Biochemist: The target is a response regulator from a Bacteroidota bacterium, with this sequence: MNRPVILFVDDEKLVLDTLLVQVRSAFGQRYDYEIAQSAEEAWDLLREYKEAQRRIVLLISDWLMPLEKGDSFLIRVAQQYPDIKLIMLSAYADEEAIGRAQRYANLFAFLRKPWEKDHLLHQIQKALQPTTP

The starting minibinder is: MSLFEELLKELDEFLPYSGLYERLKYEAEKDGGKDPELYKEFKRVEKIYFEKRKKAKKLLEEVESQ

Folding the sequences together gives this model.
């Protein structure tokens, strides 16, 4: 079964586990869920899924990560995988970083950490909404 | 309260401290110790963060073992 994939990227494992609990609880088996604890792991998954012809439809990434800030990461993802919807989460990002991501990565949404569960789920629902019912 | 409901509650309590800790750690490292009140607040939040992280992680393991 080739269910579409939601990918979460954050260097704090318990944040990834929280996202999995909240999002899987709401959307169930309509999607597969993947986690990455770094940009490098996320790139490996993006390549693997593309080779397997599996669709990653949504990527949700933290901004403040070791080695590569999330705005730079998301801009590069948008260039190579333009069909993936992108959401940025951050406890701390300056307005220049947010602006770069919005302009050059075409972010679907930006949310601050800590997020409200229902707000995150609403943004995910909107991002994954089909264009026709 | 079910074990899953306890997990959800504990994750809700963890998330604010995860975000606050991440921010204060970054600010304290950039400050380099010049503001002792910033360092005090960072250490206070760090203690709470690790306590909540440990509790949430334990509950998650318990839920996953079912």
């Amino acid at each position: 079964m080739n269910r579409p994939v939601i990918l979460f990227v954050d260097d704090e494992k318990l944040v990834l586990d929280t996202l999995l609990v909240q999002v899987r609880s709401a959307f169930g088996q309509r999607y597969d869920y993947e986690i990455a604890q770094s940009a490098e792991e996320a790139w490996d998954l993006l390549r693997e899924y593309k080779e397997a012809q599996r669709r990653i439809v949504l990527l949700i990434s933290d901004w403040l990560m070791p080695l590569e800030k999330g705005d730079s990461f998301l801009i590069r993802v948008a260039q190579q995988y333009p069909d993936i919807k992108l959401i940025m989460l951050s406890a701390y990002a300056d307005e220049e970083a947010i602006g770069r991501a919005q302009r050059y990565a075409n972010l679907f949404a930006f949310l601050r950490k800590p997020w409200e569960k229902d707000h995150l789920l609403h943004q995910i629902q909107k991002a994954l909404q089909p264009t026709t019912p | 309260m079910s074990l899953f409901e306890e997990l959800l509650k504990e994750l809700d309590e963890f998330l604010p401290y995860s975000g606050l800790y991440e921010r204060l750690k970054y600010e304290a490292e950039k400050d380099g110790g010049k503001d002792p009140e910033l360092y005090k607040e960072f250490k206070r939040v760090e203690k709470i963060y690790f306590e909540k992280r440990k509790k949430a992680k334990k509950l998650l393991e318990e839920v996953e073992s079912q």

Structural biologist: The structures and outcomes here are all computed predictions, with no binding measurements behind them.

Biochemist: Is predicted binding enhanced by the binder substitution K57→V?

Structural biologist: No, it's essentially unaltered. Lysine, in the binder's second helix, only grazes target L14. Valine rests against that leucine, and binder L11 and A56 join it, but the added nonpolar contact brings no clear benefit. The starting sequence remains the working design.

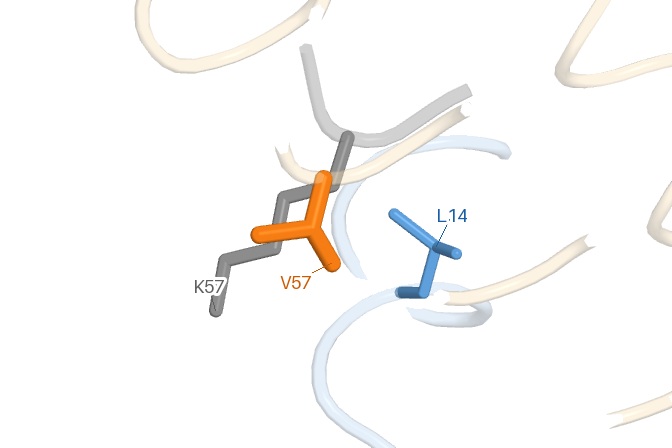
K57→V is shown beside target L14, with the old side chain gray, the new one orange and the target in blue. Here and below, any dashes link polar atoms that lie close in one sampled model; the discussion ignores those that don't recur across predictions.

Biochemist: Quick sanity check on L15→H: gain, loss, or wash?

Structural biologist: A predicted loss. This leucine in the binder's first helix lies against target T18 and W115, and with histidine the binder can't be placed reliably. A polar ring is probably a poor replacement for a hydrophobic side chain beside that tryptophan.

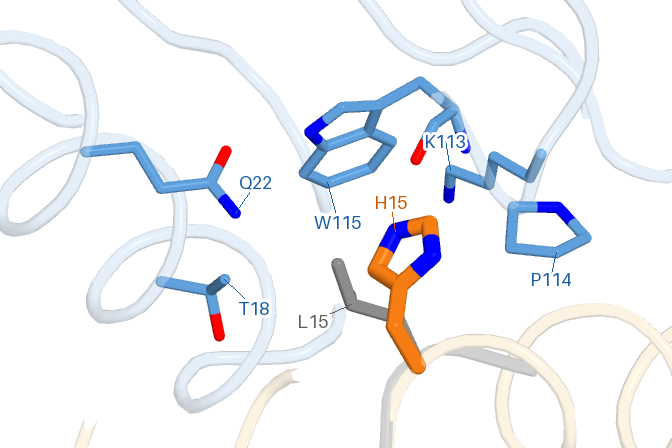
L15→H is overlaid on the working design's pose, with target T18, Q22, K113, P114 and W115.

Biochemist: How does D12→L change affinity for the target?

Structural biologist: It's predicted to lower it. Binder D12, in the first helix, only brushes target Q22, yet the mutant has no dependable binding position. So faint a contact doesn't explain the loss.

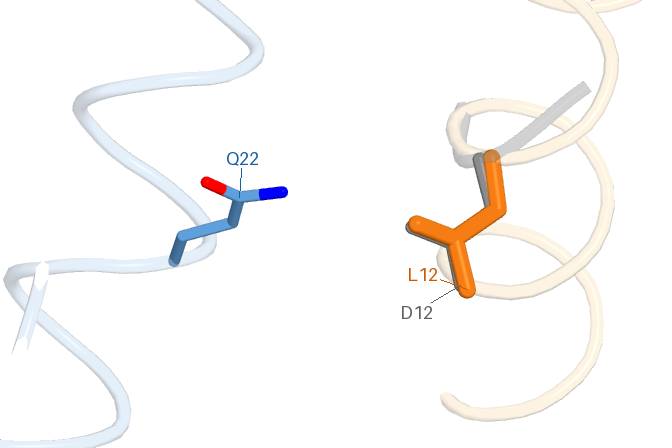
D12→L is overlaid on the working design's pose, next to target Q22.

Biochemist: After L60→A, does the binder bind more or less avidly?

Structural biologist: Apparently neither; modelled binding looks unchanged. Leucine in the second helix leans on target D17, which alanine hardly reaches. Meanwhile, binder L11 and A56 meet target L14, and binder E22 nears the similarly charged target D11. The leucine's contact seems dispensable, but the substitution isn't kept.

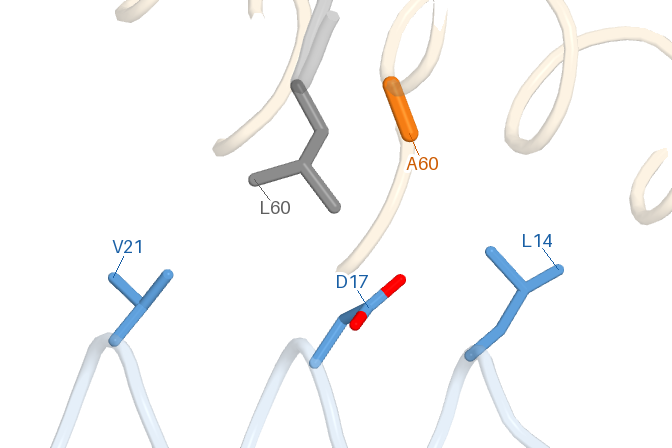
L60→A is shown with target L14, D17 and V21.

Biochemist: Would L15→W likely compromise the binder's hold on the target?

Structural biologist: Yes, a weaker hold is expected. Leucine's fit against target T18 and W115 gives way to an uncertain placement. Tryptophan is hydrophobic, so polarity alone can't account for both it and histidine. I infer that the site prefers leucine's size and shape to a rigid, flat ring.

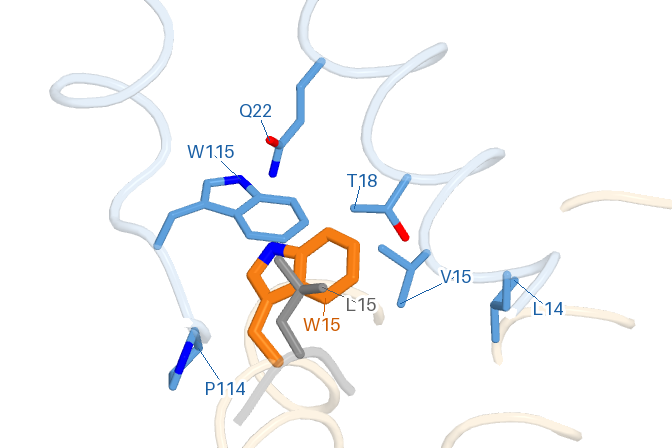
L15→W is overlaid on the working design's pose, among target L14, V15, T18, Q22, P114 and W115.

Biochemist: Does R23→N improve binding to the target?

Structural biologist: No, the prediction is roughly neutral. Arginine in the first helix skims target A91 and Y92, whereas asparagine sits more closely against A91. Neither the long side chain nor its charge appears essential, and the working design is unchanged.

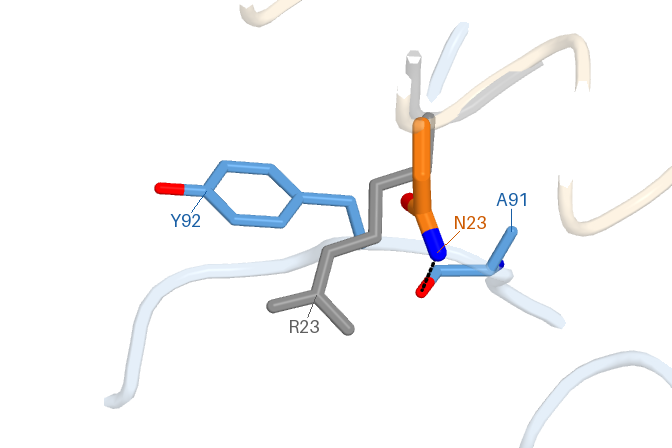
R23→N is shown beside target A91 and Y92.

Biochemist: Is binding enhanced in the E22→S mutant?

Structural biologist: No, predicted binding is diminished. This first-helix glutamate forms a salt bridge with target K113 and touches target A91, although it also lies near the target's negatively charged D62. With serine, no convincing arrangement emerges. Losing the attraction to the lysine may cost more than relieving the repulsion saves.

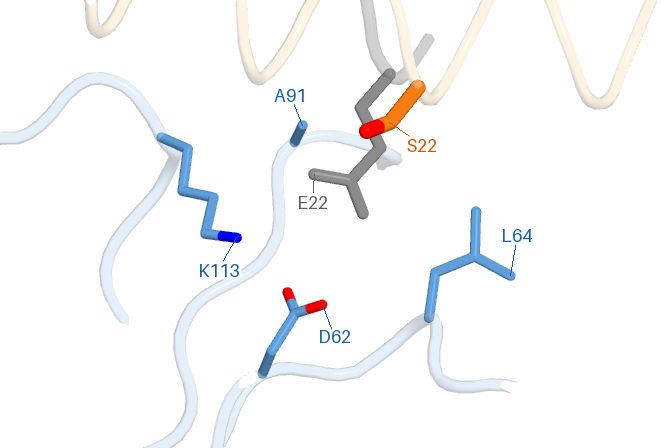
E22→S is shown with target D62, L64, A91 and K113.

Biochemist: And E22→W: gain, loss, or wash?

Structural biologist: A computed loss. Tryptophan can't reproduce glutamate's salt bridge to target K113, and the mutant's position is too uncertain to assign new contacts. A large neutral side chain does not stand in for glutamate any more than a small one does, which points toward charge.

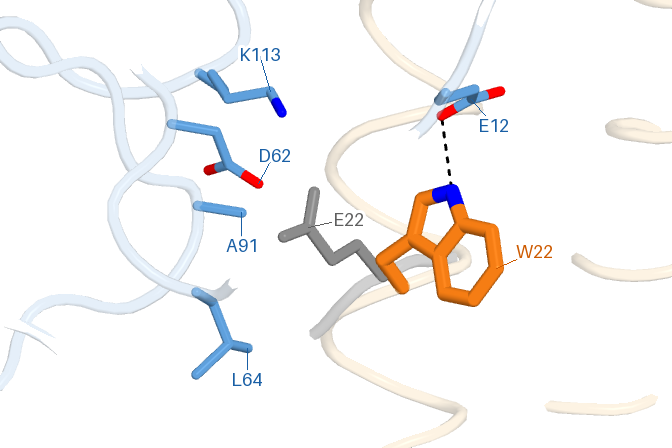
E22→W is shown with target E12, D62, L64, A91 and K113.

Biochemist: What does F14→L do to affinity?

Structural biologist: It lowers predicted affinity sharply. Binder F14, in the first helix, presses against the target's L14, and the mutant has no well-defined placement. Both side chains are hydrophobic, so the reach and broad face of the phenyl ring are probably what matter.

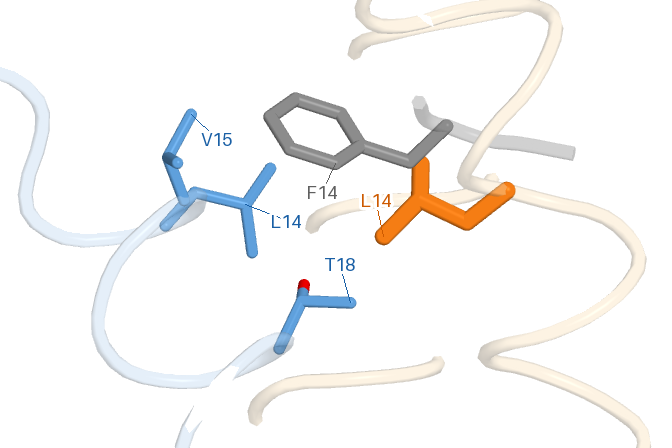
Binder F14→L is shown with target L14, V15 and T18.

Biochemist: With A28→L, is the target bound more or less avidly?

Structural biologist: More avidly, the prediction suggests, so this becomes the working design. Neither residue at this first-helix position makes a lasting contact with the target. Elsewhere, binder K57 settles against target L14, and binder E22 approaches the like charge of target D11. Leucine might adjust how the binder's helices fit together, but the contacts don't establish a cause.

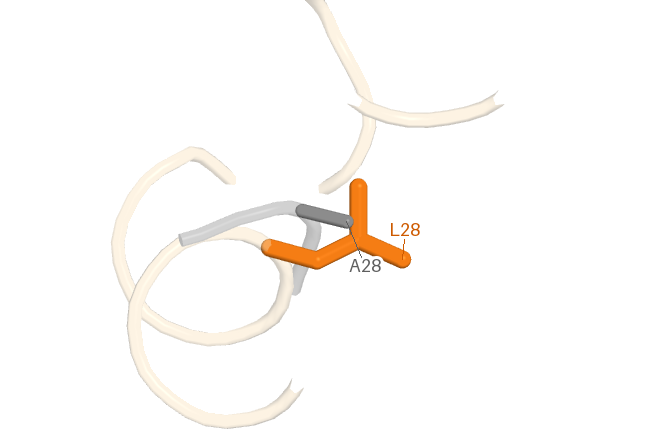
A28→L is shown with no target residue close enough to draw.

Biochemist: Would E22→R be likely to loosen the hold?

Structural biologist: Yes, the modelled hold weakens. Glutamate pairs with target K113 and touches target L64 and A91. Arginine instead makes salt bridges to target D11, E12 and D62 and a hydrogen bond to the L64 backbone, while binder S18 gains a hydrogen bond to target E12.

However, arginine puts a positive charge beside target K113, binder R53 loses its salt bridge to target E12, and binder Y26 leaves target Y92. The new partnerships seem not to repay the disruption of existing ones, so glutamate stays.

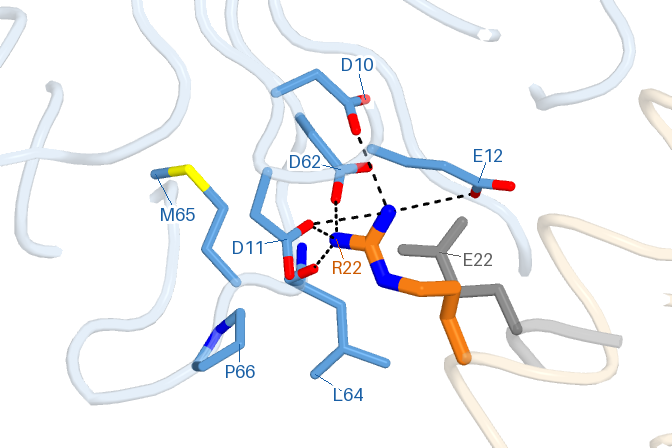
E22→R is shown among target D10, D11, E12, D62, L64, M65 and P66.

Biochemist: Does P16→K improve binding?

Structural biologist: Yes, the predicted improvement is large, and it joins A28→L in the working design. Proline rests on target P114, which lysine only grazes, but binder L7 now meets target V21 and binder F14 reaches target V15. Binder E22 also moves clear of target D11. Proline lacks the backbone amide hydrogen used in helical hydrogen bonding, so replacing it may let the first helix seat better.

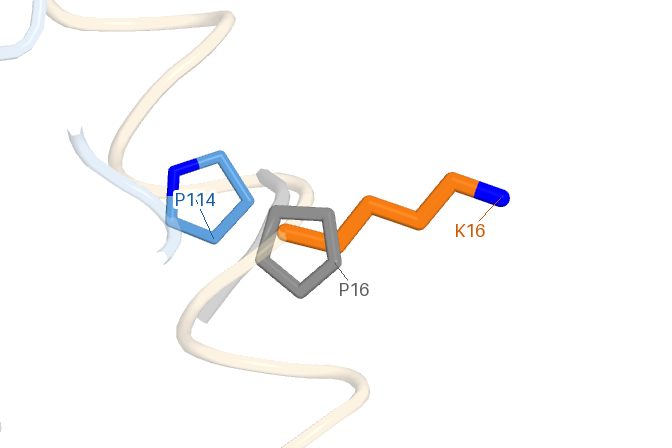
P16→K is shown beside target P114.

Biochemist: Is binding enhanced by G19→S?

Structural biologist: Yes, it's predicted to be enhanced, and the substitution is carried forward. Glycine in the first helix makes only glancing contact with target A91 and K113, whereas serine nestles against target K113 and P114. Binder L15 trades target T18 for P114, and binder Y26 loses contact with target L64. Serine may fill a small gap, steady a flexible stretch of helix, or both.

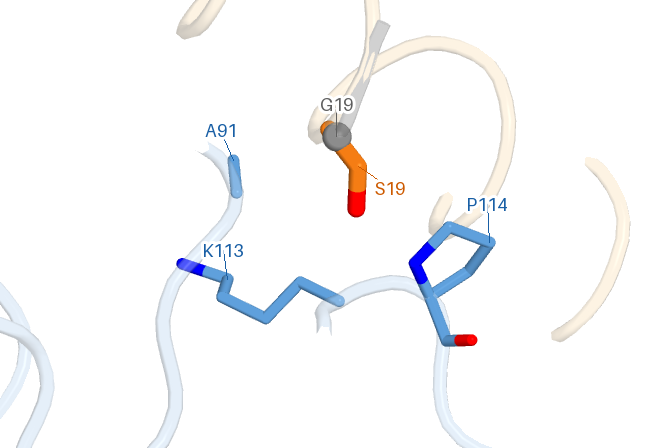
G19→S is shown with target A91, K113 and P114.

Biochemist: A quick check on F4→W: gain, loss, or wash?

Structural biologist: A wash, as modelled. Phenylalanine near the start of the first helix covers target V21 and S25. Tryptophan keeps only V21, while binder R23 gains contact with target A91 and Y92. The bigger ring offers no apparent advantage and isn't adopted.

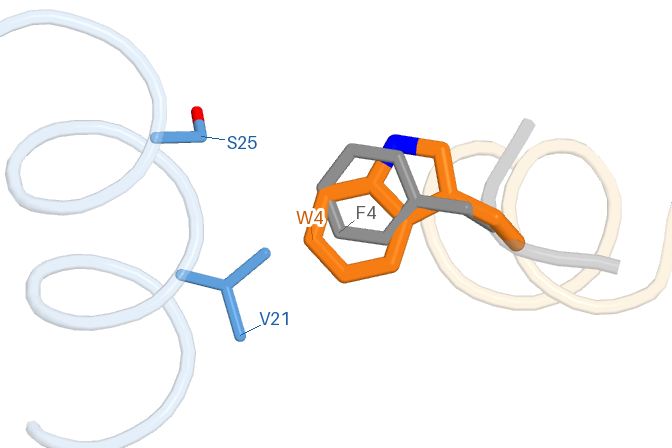
F4→W is shown beside target V21 and S25.

Biochemist: How does E22→D affect affinity?

Structural biologist: It's expected to leave it about the same, so glutamate is retained. The shorter aspartate loses the salt bridge and only skims target L64, A91 and K113. It also avoids the close approach to target D62, and binder Y26 gains contact with target W63 and L64. Given serine, tryptophan and arginine, negative charge may matter more than that particular bridge, though those mutants come from earlier working designs.

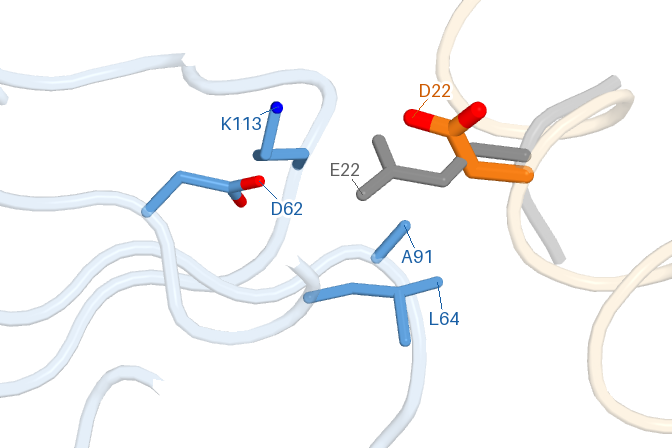
E22→D is shown with target D62, L64, A91 and K113.

Biochemist: After R53→K, is binding more or less avid?

Structural biologist: Apparently neither, going by the prediction. Both side chains reach from the second helix to form a salt bridge with target E12 and lie against target L14. A positive charge on a long, flexible stem seems sufficient, and arginine stays.

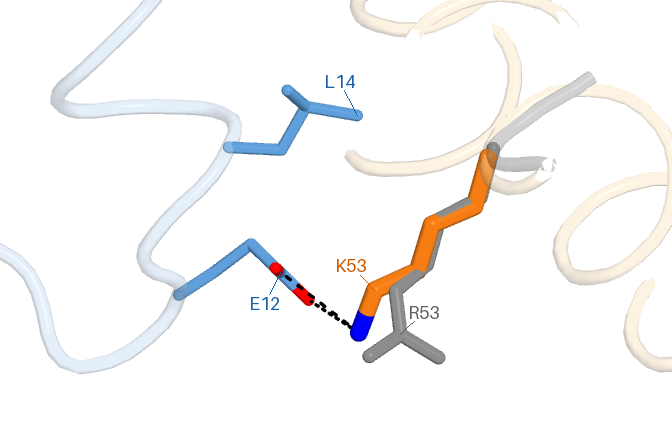
R53→K is shown beside target E12 and L14.

Biochemist: Would K16→I likely compromise the hold?

Structural biologist: Unlikely; the computed hold stays about the same, and lysine is kept. Either residue just brushes target P114. With isoleucine, binder Y26 regains target L64 and binder E22 nears target D11 again. Since such different side chains fare alike, the earlier gain probably comes from removing proline rather than adding charge.

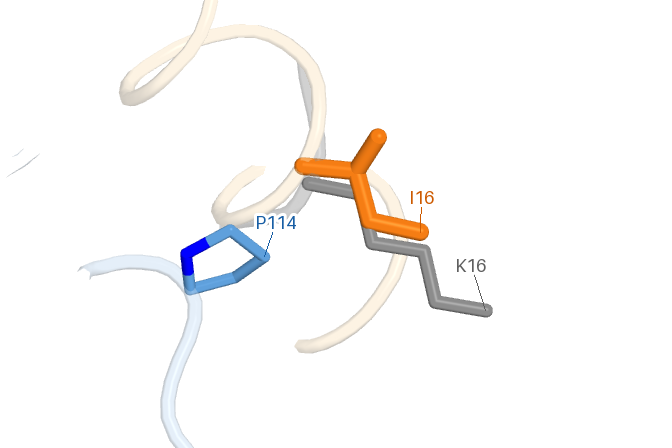
K16→I is shown next to target P114.

Biochemist: Does F14→L improve binding in the current working design?

Structural biologist: No, it makes predicted binding far worse. The phenyl ring now spans target E12, L14 and V15, while leucine reaches only the target's L14. Binder R23 picks up target Y92, evidently without making up the difference. A large loss in both backgrounds suggests that this ring is an anchor.

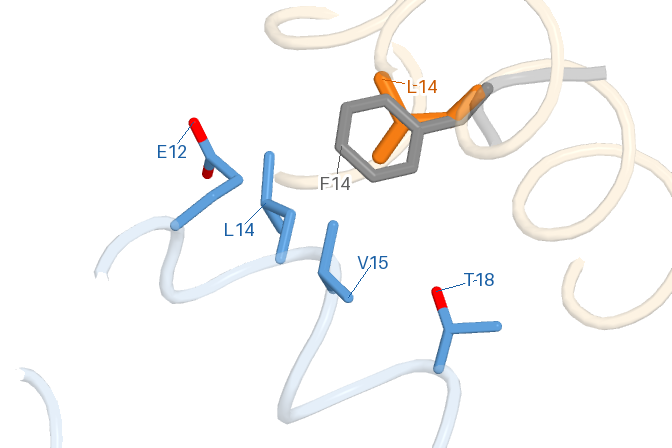
Binder F14→L is shown with target E12, L14, V15 and T18.

Biochemist: Which design comes out best overall?

Structural biologist: The one carrying A28→L + P16→K + G19→S, which is predicted to bind far better than the start and has a confidently modelled interface. Its sequence is: MSLFEELLKELDEFLKYSSLYERLKYELEKDGGKDPELYKEFKRVEKIYFEKRKKAKKLLEEVESQ

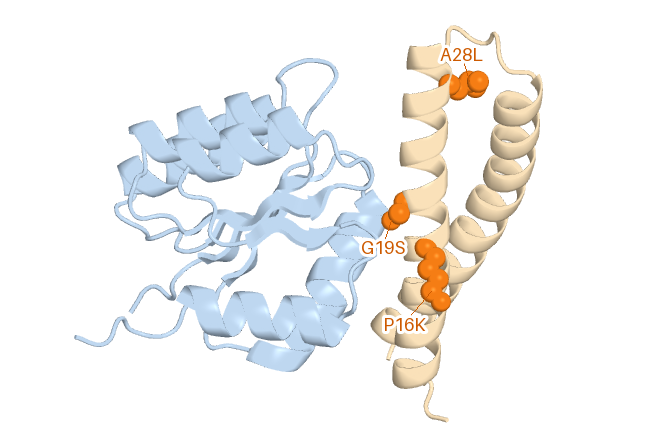
The whole final complex is shown with the target pale blue, the binder pale orange and the side chains of A28→L + P16→K + G19→S as orange spheres.

Biochemist: So what does this target want from a binder?

Structural biologist: The predictions favor a hydrophobic face on the first helix. Binder F14 supplies an aromatic ring over target E12, L14 and V15, and binder L15 an aliphatic fit against target P114 and W115. Binder F4, L7 and L11 extend that face around target V21, while binder Y26 and E27 meet target Y92, though of these only F4 has a mutant for comparison.

They also favor an acidic residue at binder position 22, near target K113, and serine over glycine at 19. Either arginine or lysine at 53 pairs with target E12, which also takes a hydrogen bond from binder Y49. Positions with little direct contact count too: leucine is preferred to alanine at 28, and lysine or isoleucine serves at 16.

In the binder, the predictions argue against proline at 16, histidine or tryptophan at 15, leucine at 12, and serine, tryptophan or arginine at 22, and they argue strongly against trading the ring at 14 for leucine.